Substitutions in an antibody Fv directed at a HicB-like antitoxin

The target is a bacterial protein containing a HicB-like antitoxin domain, with the sequence: MHRYELIVFWSAEDAVFVVRVPELLGCMAHGSTPVEAVESAQTAIDLWLEAARAAGMAIPPAAGRPNVDFPELTAGSPATRS

The starting antibody Fv, numbered sequentially along each of VH and VL, is: VH: QVQLQESGPGLVKPSETLSLTCTVSGFSVDDADNHWVRQAPGKGLEWLGVILYSGLPIYNTPFTSRLTISVDTSKNQFSLKLSSVTAADTAVYYCARNSGVTIAHWGQGTLVTVSS VL: EIVLTQSPDFQSVTPKEKVTITCRASQSIGKALHWYQQKPDQSPKLLIKHASKLVSGIPSRFSGSGSGTDFTLTINSLEAEDAATYYCQQDYTYPHTFGQGTKLEIK

Modelled complex:
């Protein structure tokens, strides 16, 4: 299972859910439900990585996001602002 | 609107390299995924490959050893090179481009004939 | 790779009739199935995306349905200008593939 960030949104133009994988430029998937789109994204990531290796491209790391980037995950912590 | 225009030689000798360029107008070539699709005379459509907006190419399996798709952002173009051609590679070649997640814009097509 | 099989290969049709074209995928592709029309000596034109979403500017006599492996393009009340070859295409996974085509002719 991959640890790359997934951004799931509704595309009004296409009337489908789209998954973007921002750490893997150009990697995306779509589906009629969020679950289908995310499942398709796992295959899209595999294929993206395979193509990148074949092209001799460095594989971007799955860096993850720190909780400090999200107020809802840091609520109730000691003050982080002045 | 988006316009796509194929250009390149219409006649290629066997064993040589077929080279085509698609010029994109109305949008930057790197704002969407761009595809090459071909159609042999009297036959159906065959997807050759895509170059993702990031510049990463993905090829159809039979073509992985002969096909190169590349982009030149300074000319707003993407290109196809198919090496070691035979008569079986005679086809109309289309460039195409996504709108959103789906292929929606097509060039006019250019016939490439492989013959001595 | 995912094989798309269309039926029929060819159909001769009287104007004003309802036409149904099918596309069967070799594995489930959800709704990642799109329909194109190609008139003689022209490039393909997108008609239906995601199985059933009619593209802006396409006449409402065209419709699509299906999910999983079985998909249908319907032309309600065929017009002479609809004489063309129709292709289904999947983008569920790479490589993308097209069906072999269905040619419609007008009697």
């Amino acid at each position: 299972m991959h640890r790359y960030e997934l951004i799931v949104f509704w595309s009004a133009e296409d009337a489908v859910f789209v998954v973007r994988v921002p750490e893997l430029l150009g990697c995306m998937a779509h589906g009629s439900t969020p679950v289908e789109a995310v499942e398709s994204a796992q295959t899209a990531i595999d294929l993206w990585l395979e193509a990148a290796r074949a092209a001799g491209m460095a594989i971007p790391p799955a860096a993850g996001r720190p909780n400090v980037d999200f107020p809802e995950l840091t609520a109730g912590s000691p003050a982080t602002r002045s | 609107q988006v316009q796509l225009q194929e250009s390149g030689p219409g006649l290629v000798k066997p064993s040589e390299t077929l080279s085509l360029t698609c010029t994109v107008s109305g949008f930057s070539v790197d704002d969407a995924d761009n595809h090459w699709v071909r159609q042999a005379p009297g036959k159906g459509l065959e997807w050759l490959g895509v170059i993702l907006y990031s510049g990463l190419p993905i090829y159809n399996t039979p073509f992985t050893s002969r096909l190169t798709i590349s982009v030149d952002t300074s000319k707003n173009q993407f290109s196809l090179k198919l090496s070691s051609v035979t008569a079986a590679d005679t086809a109309v070649y289309y460039c195409a481009r996504n709108s959103g997640v789906t292929i929606a814009h097509w060039g006019q097509g250019t016939l490439v004939t492989v013959s001595s | 790779e995912i094989v798309l099989t269309q039926s029929p290969d060819f159909q001769s049709v009287t104007p004003k009739e309802k036409v149904t074209i099918t596309c069967r995928a070799s594995q489930s592709i959800g709704k990642a199935l799109h329909w194109y029309q190609q008139k003689p000596d022209q490039s393909p034109k997108l008609l239906i995306k995601h199985a059933s979403k009619l593209v802006s500017g396409i006449p409402s006599r065209f419709s699509g349905s299906g999910s999983g492996t079985d998909f249908t393009l319907t032309i309600n009340s065929l017009e002479a200008e609809d004489a063309a070859t129709y292709y289904c295409q999947q983008d569920y996974t790479y490589p993308h593939t097209f069906g072999q085509g269905t040619k419609l002719e007008i009697k």

All structures and binding effects described here are predictions, not experimental findings.

The first variant changes VH leucine 52 to glutamate and VL tyrosine 94 to glycine, and predicted binding is reduced relative to the starting design. VH Leu52 rests against target Gly26 and VL Tyr94 against target Leu47, whereas both replacements only graze the surface. Lost nonpolar contact is a plausible cost. The starting design remains the parent, the best design so far, on which the next variant is built.

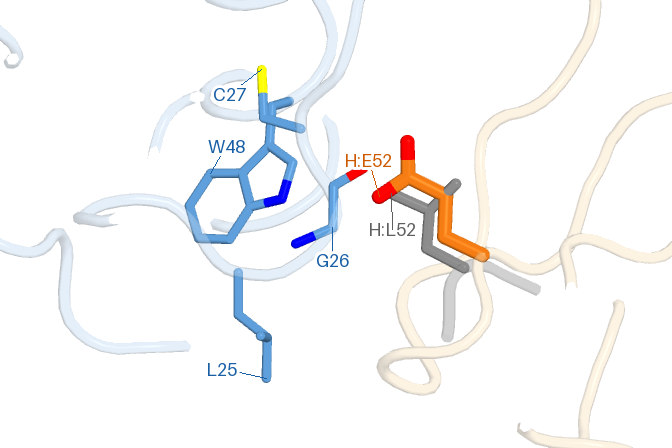
VH leucine 52 to glutamate beside target Leu25, Gly26, Cys27 and Trp48, with the old side chain gray, the new one orange and the target residues blue. In every panel, a dashed line is a polar contact in that particular model; a bond that most other predictions lack is treated as absent in the text.

With VH leucine 56 changed to isoleucine and VL alanine 32 to tyrosine, modelled association is strongly disfavored. In the parent, VH Leu56 lies against target Trp48, Ala51 and Ala52, and VL Ala32 just reaches target His30. The variant cannot be placed reliably on the target, so no new contacts are available to explain the result.

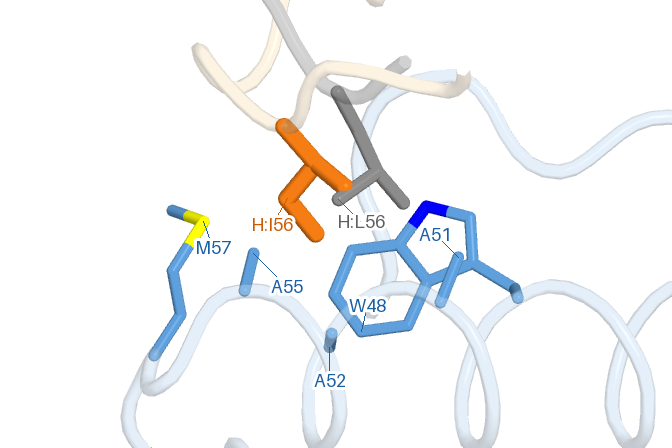
VH leucine 56 to isoleucine, with target Trp48, Ala51 and Ala52.

Changing VH leucine 52 to isoleucine and VH glycine 100 to asparagine is predicted to be unfavorable to binding. VH Ile52 still meets target Gly26, and VH Asn100 gains a hydrogen bond to target Glu13. However, the neighboring VH Val101 loses both its backbone hydrogen bond and its packing with target Asp14, which may outweigh the gain.

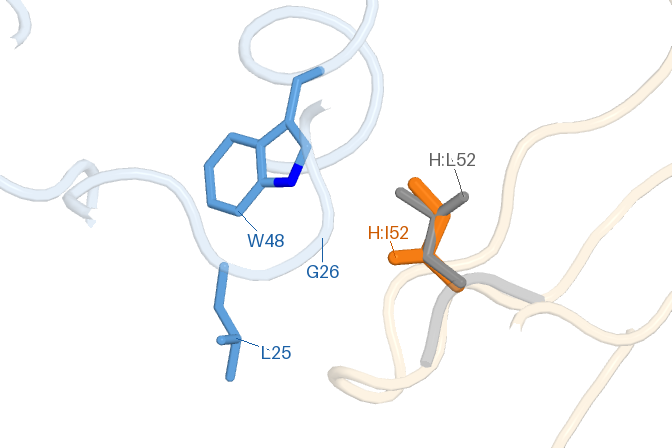
VH leucine 52 to isoleucine, with target Leu25, Gly26 and Trp48.

The substitution of VL lysine 53 to glutamine moves predicted affinity upward. Where the lysine simply leans on target Ala15, the neutral amide hydrogen-bonds to that residue's backbone. This bond appears to compensate for losses elsewhere, including the salt bridge between VL Lys49 and target Asp14. The variant becomes the parent.

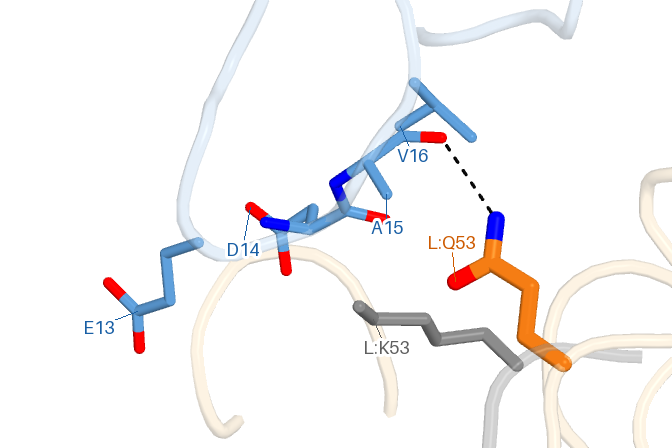
VL lysine 53 to glutamine, with target Glu13, Asp14, Ala15 and Val16.

Changing VH aspartate 33 to glycine and VH leucine 52 to tyrosine greatly weakens the modelled interface. VH Gly33 gives up a marginal contact with target Met28, while VH Tyr52 covers both target Gly26 and Met28. Nearby, VH Ser54 loses its hold on target Leu25, and VH Leu56 leaves target Ala51 and picks up Leu25 and Met57. The larger ring may displace CDR-H2, although the flexible glycine could also contribute.

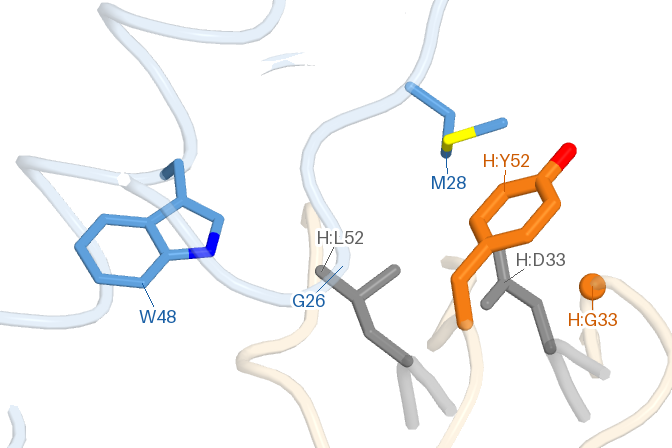
VH leucine 52 to tyrosine and aspartate 33 to glycine, with target Gly26, Met28 and Trp48.

The variant combining VL glycine 30 to tyrosine with VL tyrosine 94 to methionine is expected to bind more tightly than the parent. VL Gly30 hardly reaches target Glu36, but the tyrosine lies against it and hydrogen-bonds to target Glu39, one helical turn away. VL Met94 keeps only a faint contact with target Leu47. The contacts point to the new tyrosine, though neither substitution is tested alone. Both are carried forward.

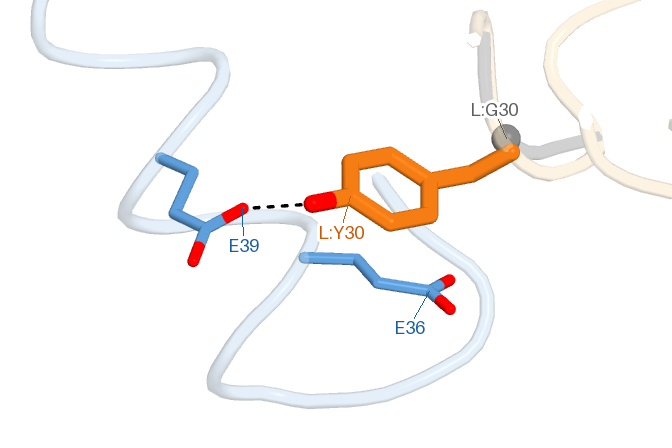
VL glycine 30 to tyrosine, with target Glu36 and Glu39.

After VH aspartate 33 is changed to phenylalanine and VH glycine 100 to aspartate, predicted binding is sharply reduced. VH Phe33 gains contact with target Gly26 and Met28, and VH Asp100 hydrogen-bonds to target Ser11. Yet where the glycine offered target Glu13 only a backbone hydrogen bond, the aspartate brings a negative charge close to both Glu13 and Asp14. Repulsion from this acidic loop may override the added contacts.

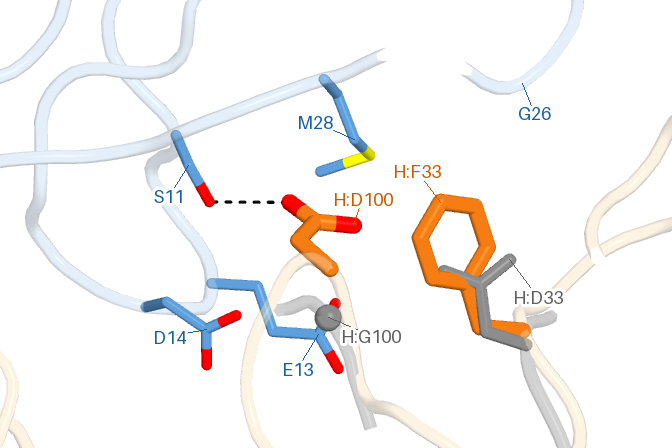
VH glycine 100 to aspartate and aspartate 33 to phenylalanine, with target Ser11, Glu13, Asp14, Gly26 and Met28.

For the variant changing VL tyrosine 92 to phenylalanine, computed association is disfavored relative to the parent. Both residues contact target Ser40 and bond to it through their backbone, so the local contacts do not explain the result. Farther away, VH Val101 loses its packing with target Met28, and VL His50 with target His30.

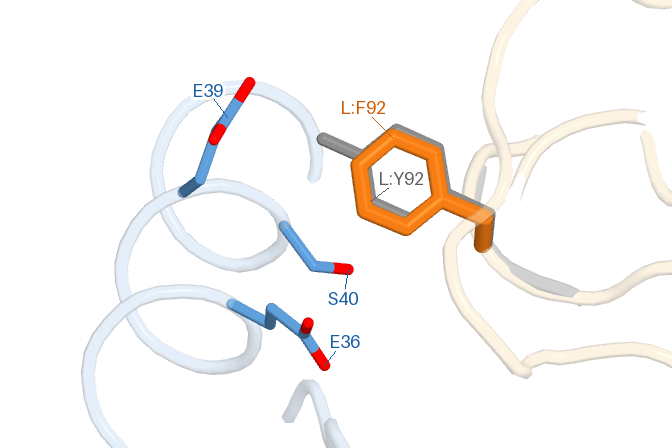
VL tyrosine 92 to phenylalanine, with target Glu36, Glu39 and Ser40.

Changing VH serine 99 to lysine together with VL tyrosine 92 to lysine is favorable to predicted binding. VH Lys99 replaces a hydrogen bond to target Glu13 with a salt bridge, and VL Lys92 trades the contacts with target Ser40 for a salt bridge to target Glu39. Positive charge plausibly suits both acidic patches, although the two contributions cannot be separated. This variant becomes the parent.

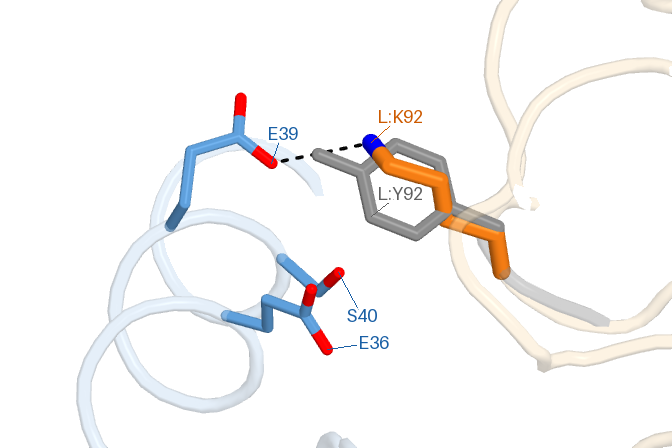
VL tyrosine 92 to lysine, with target Glu36, Glu39 and Ser40.

The substitutions of VL tyrosine 30 to methionine and VL aspartate 91 to threonine move predicted affinity downward. VL Thr91 preserves hydrogen bonding to target His30, and VL Met30 still touches target Glu36. Target Glu39, however, loses both its hydrogen bond from the tyrosine and its salt bridge with VL Lys92, which may account for the decline.

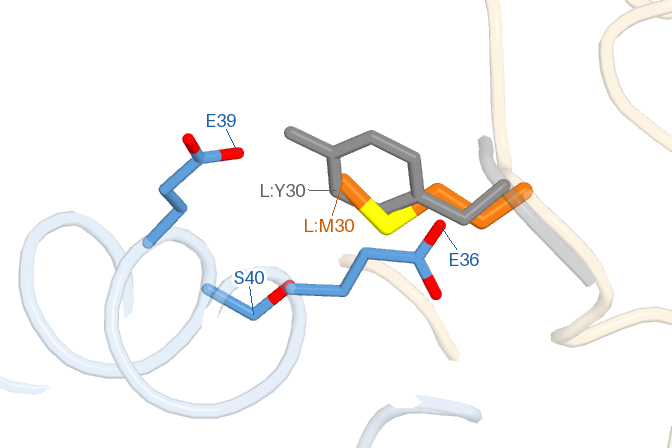
VL tyrosine 30 to methionine, with target Glu36, Glu39 and Ser40.

Changing VH tyrosine 53 to arginine and VH lysine 99 to aspartate severely weakens the computed interface. VH Tyr53 hydrogen-bonds to target Arg20 and rests on target Gly26, while the arginine merely brushes target Met28. VH Asp99 turns the salt bridge with target Glu13 into a close approach of like charges. Both changes probably carry a cost.

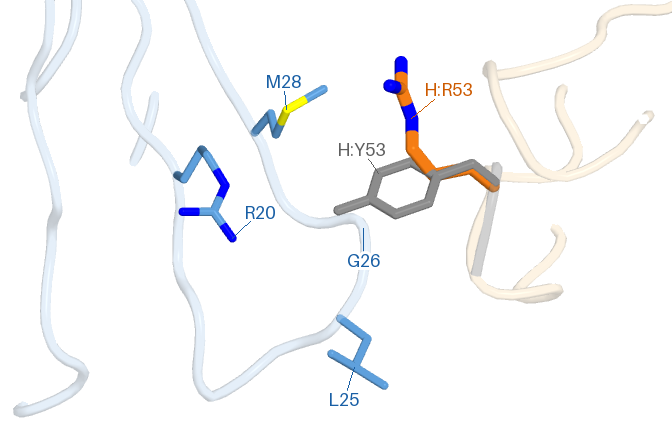
VH tyrosine 53 to arginine, with target Arg20, Leu25, Gly26 and Met28.

The variant with VH isoleucine 58 changed to valine is predicted to bind about as tightly as the parent. Both side chains reach target Ala51, suggesting that the extra carbon is dispensable. The parent keeps its isoleucine.

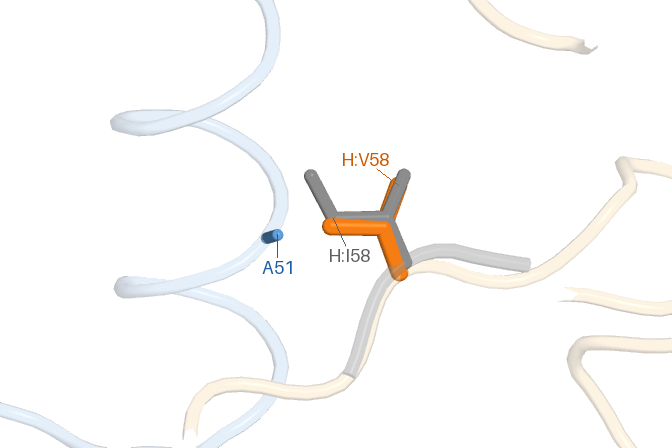
VH isoleucine 58 to valine, with target Ala51.

After VL lysine 31 is changed to histidine and VL lysine 92 to threonine, predicted binding is essentially unchanged. VL His31 settles against target Ser32, which the lysine only skims, and hydrogen-bonds to target Glu36. VL Thr92 exchanges the salt bridge with target Glu39 for a hydrogen bond to target Ser40. Gains and losses may cancel, and neither substitution is retained.

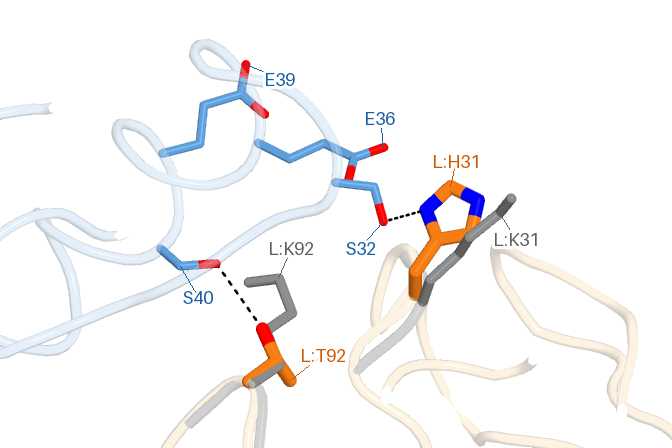
VL lysine 31 to histidine and lysine 92 to threonine, with target Ser32, Glu36, Glu39 and Ser40.

With VL aspartate 91 changed to arginine, modelled association is disfavored. The aspartate hydrogen-bonds to target His30, whereas the arginine makes only glancing contact, and VL His50 also loses its packing there. A long, positive side chain seems poorly suited to this site.

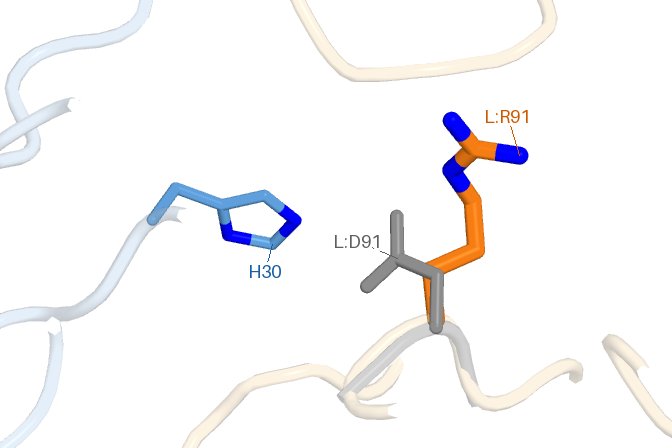
VL aspartate 91 to arginine, with target His30.

Pairing VH tyrosine 53 to arginine with VL alanine 32 to isoleucine is predicted to be unfavorable to binding. VL Ile32 makes fuller contact with target His30 than the alanine does, but VH Arg53 again forfeits the contacts with target Arg20 and Gly26. That recurring loss implicates the arginine, although it is never tested alone.

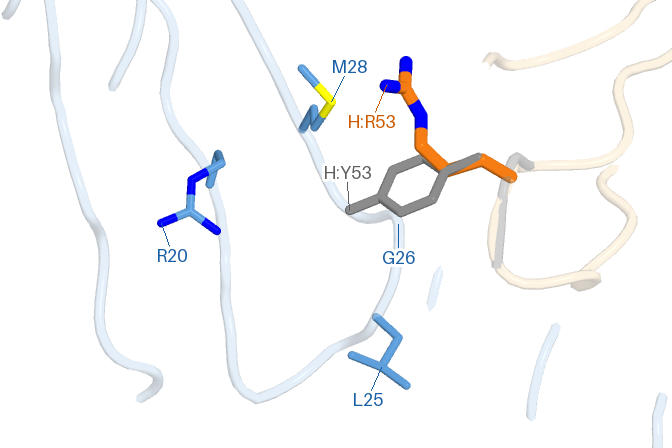
VH tyrosine 53 to arginine, shown with target Arg20, Gly26 and Met28.

The best design overall carries VH Lys99 and VL Tyr30, Gln53, Lys92 and Met94. It has a confidently modelled interface and is predicted to bind far better than the starting design. Its sequence is: VH: QVQLQESGPGLVKPSETLSLTCTVSGFSVDDADNHWVRQAPGKGLEWLGVILYSGLPIYNTPFTSRLTISVDTSKNQFSLKLSSVTAADTAVYYCARNKGVTIAHWGQGTLVTVSS VL: EIVLTQSPDFQSVTPKEKVTITCRASQSIYKALHWYQQKPDQSPKLLIKHASQLVSGIPSRFSGSGSGTDFTLTINSLEAEDAATYYCQQDKTMPHTFGQGTKLEIK

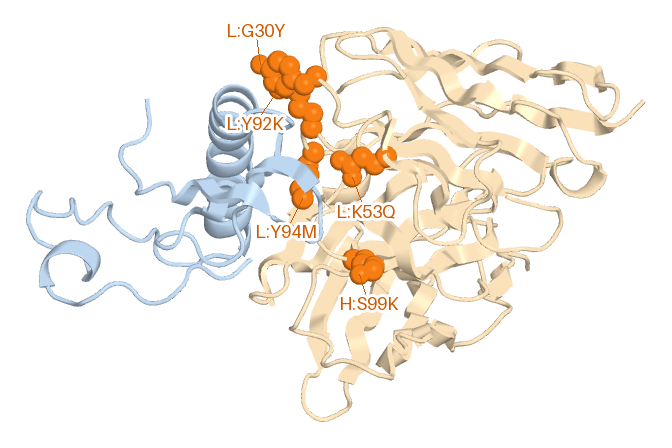
The final complex, with the target pale blue, the Fv pale orange and the side chains that differ from the start as orange spheres.

The predictions favor a binder that complements two acidic patches on the target. Around target Glu13 and Asp14, they favor lysine at VH 99, an undisturbed VH Val101, and a glutamine at VL 53 that bonds to the adjacent target backbone. At target Glu36 and Glu39, they favor an aromatic hydrogen-bond donor at VL 30 and lysine at VL 92, although threonine serves there when paired with VL His31. Elsewhere, a short polar residue at VL 91 suits target His30, and VH Tyr53 and Ser54 supply hydrogen bonds to target Arg20 and Leu25. Leucines at VH 52 and 56, with isoleucine or valine at VH 58, cover target Gly26, Trp48 and Ala51.

The predictions disfavor arginine at VL 91 and phenylalanine at VL 92. On the less direct evidence of paired substitutions, they also argue against acidic residues at VH 99 or 100, arginine at VH 53, tyrosine at VL 32, and replacing either of those two leucines.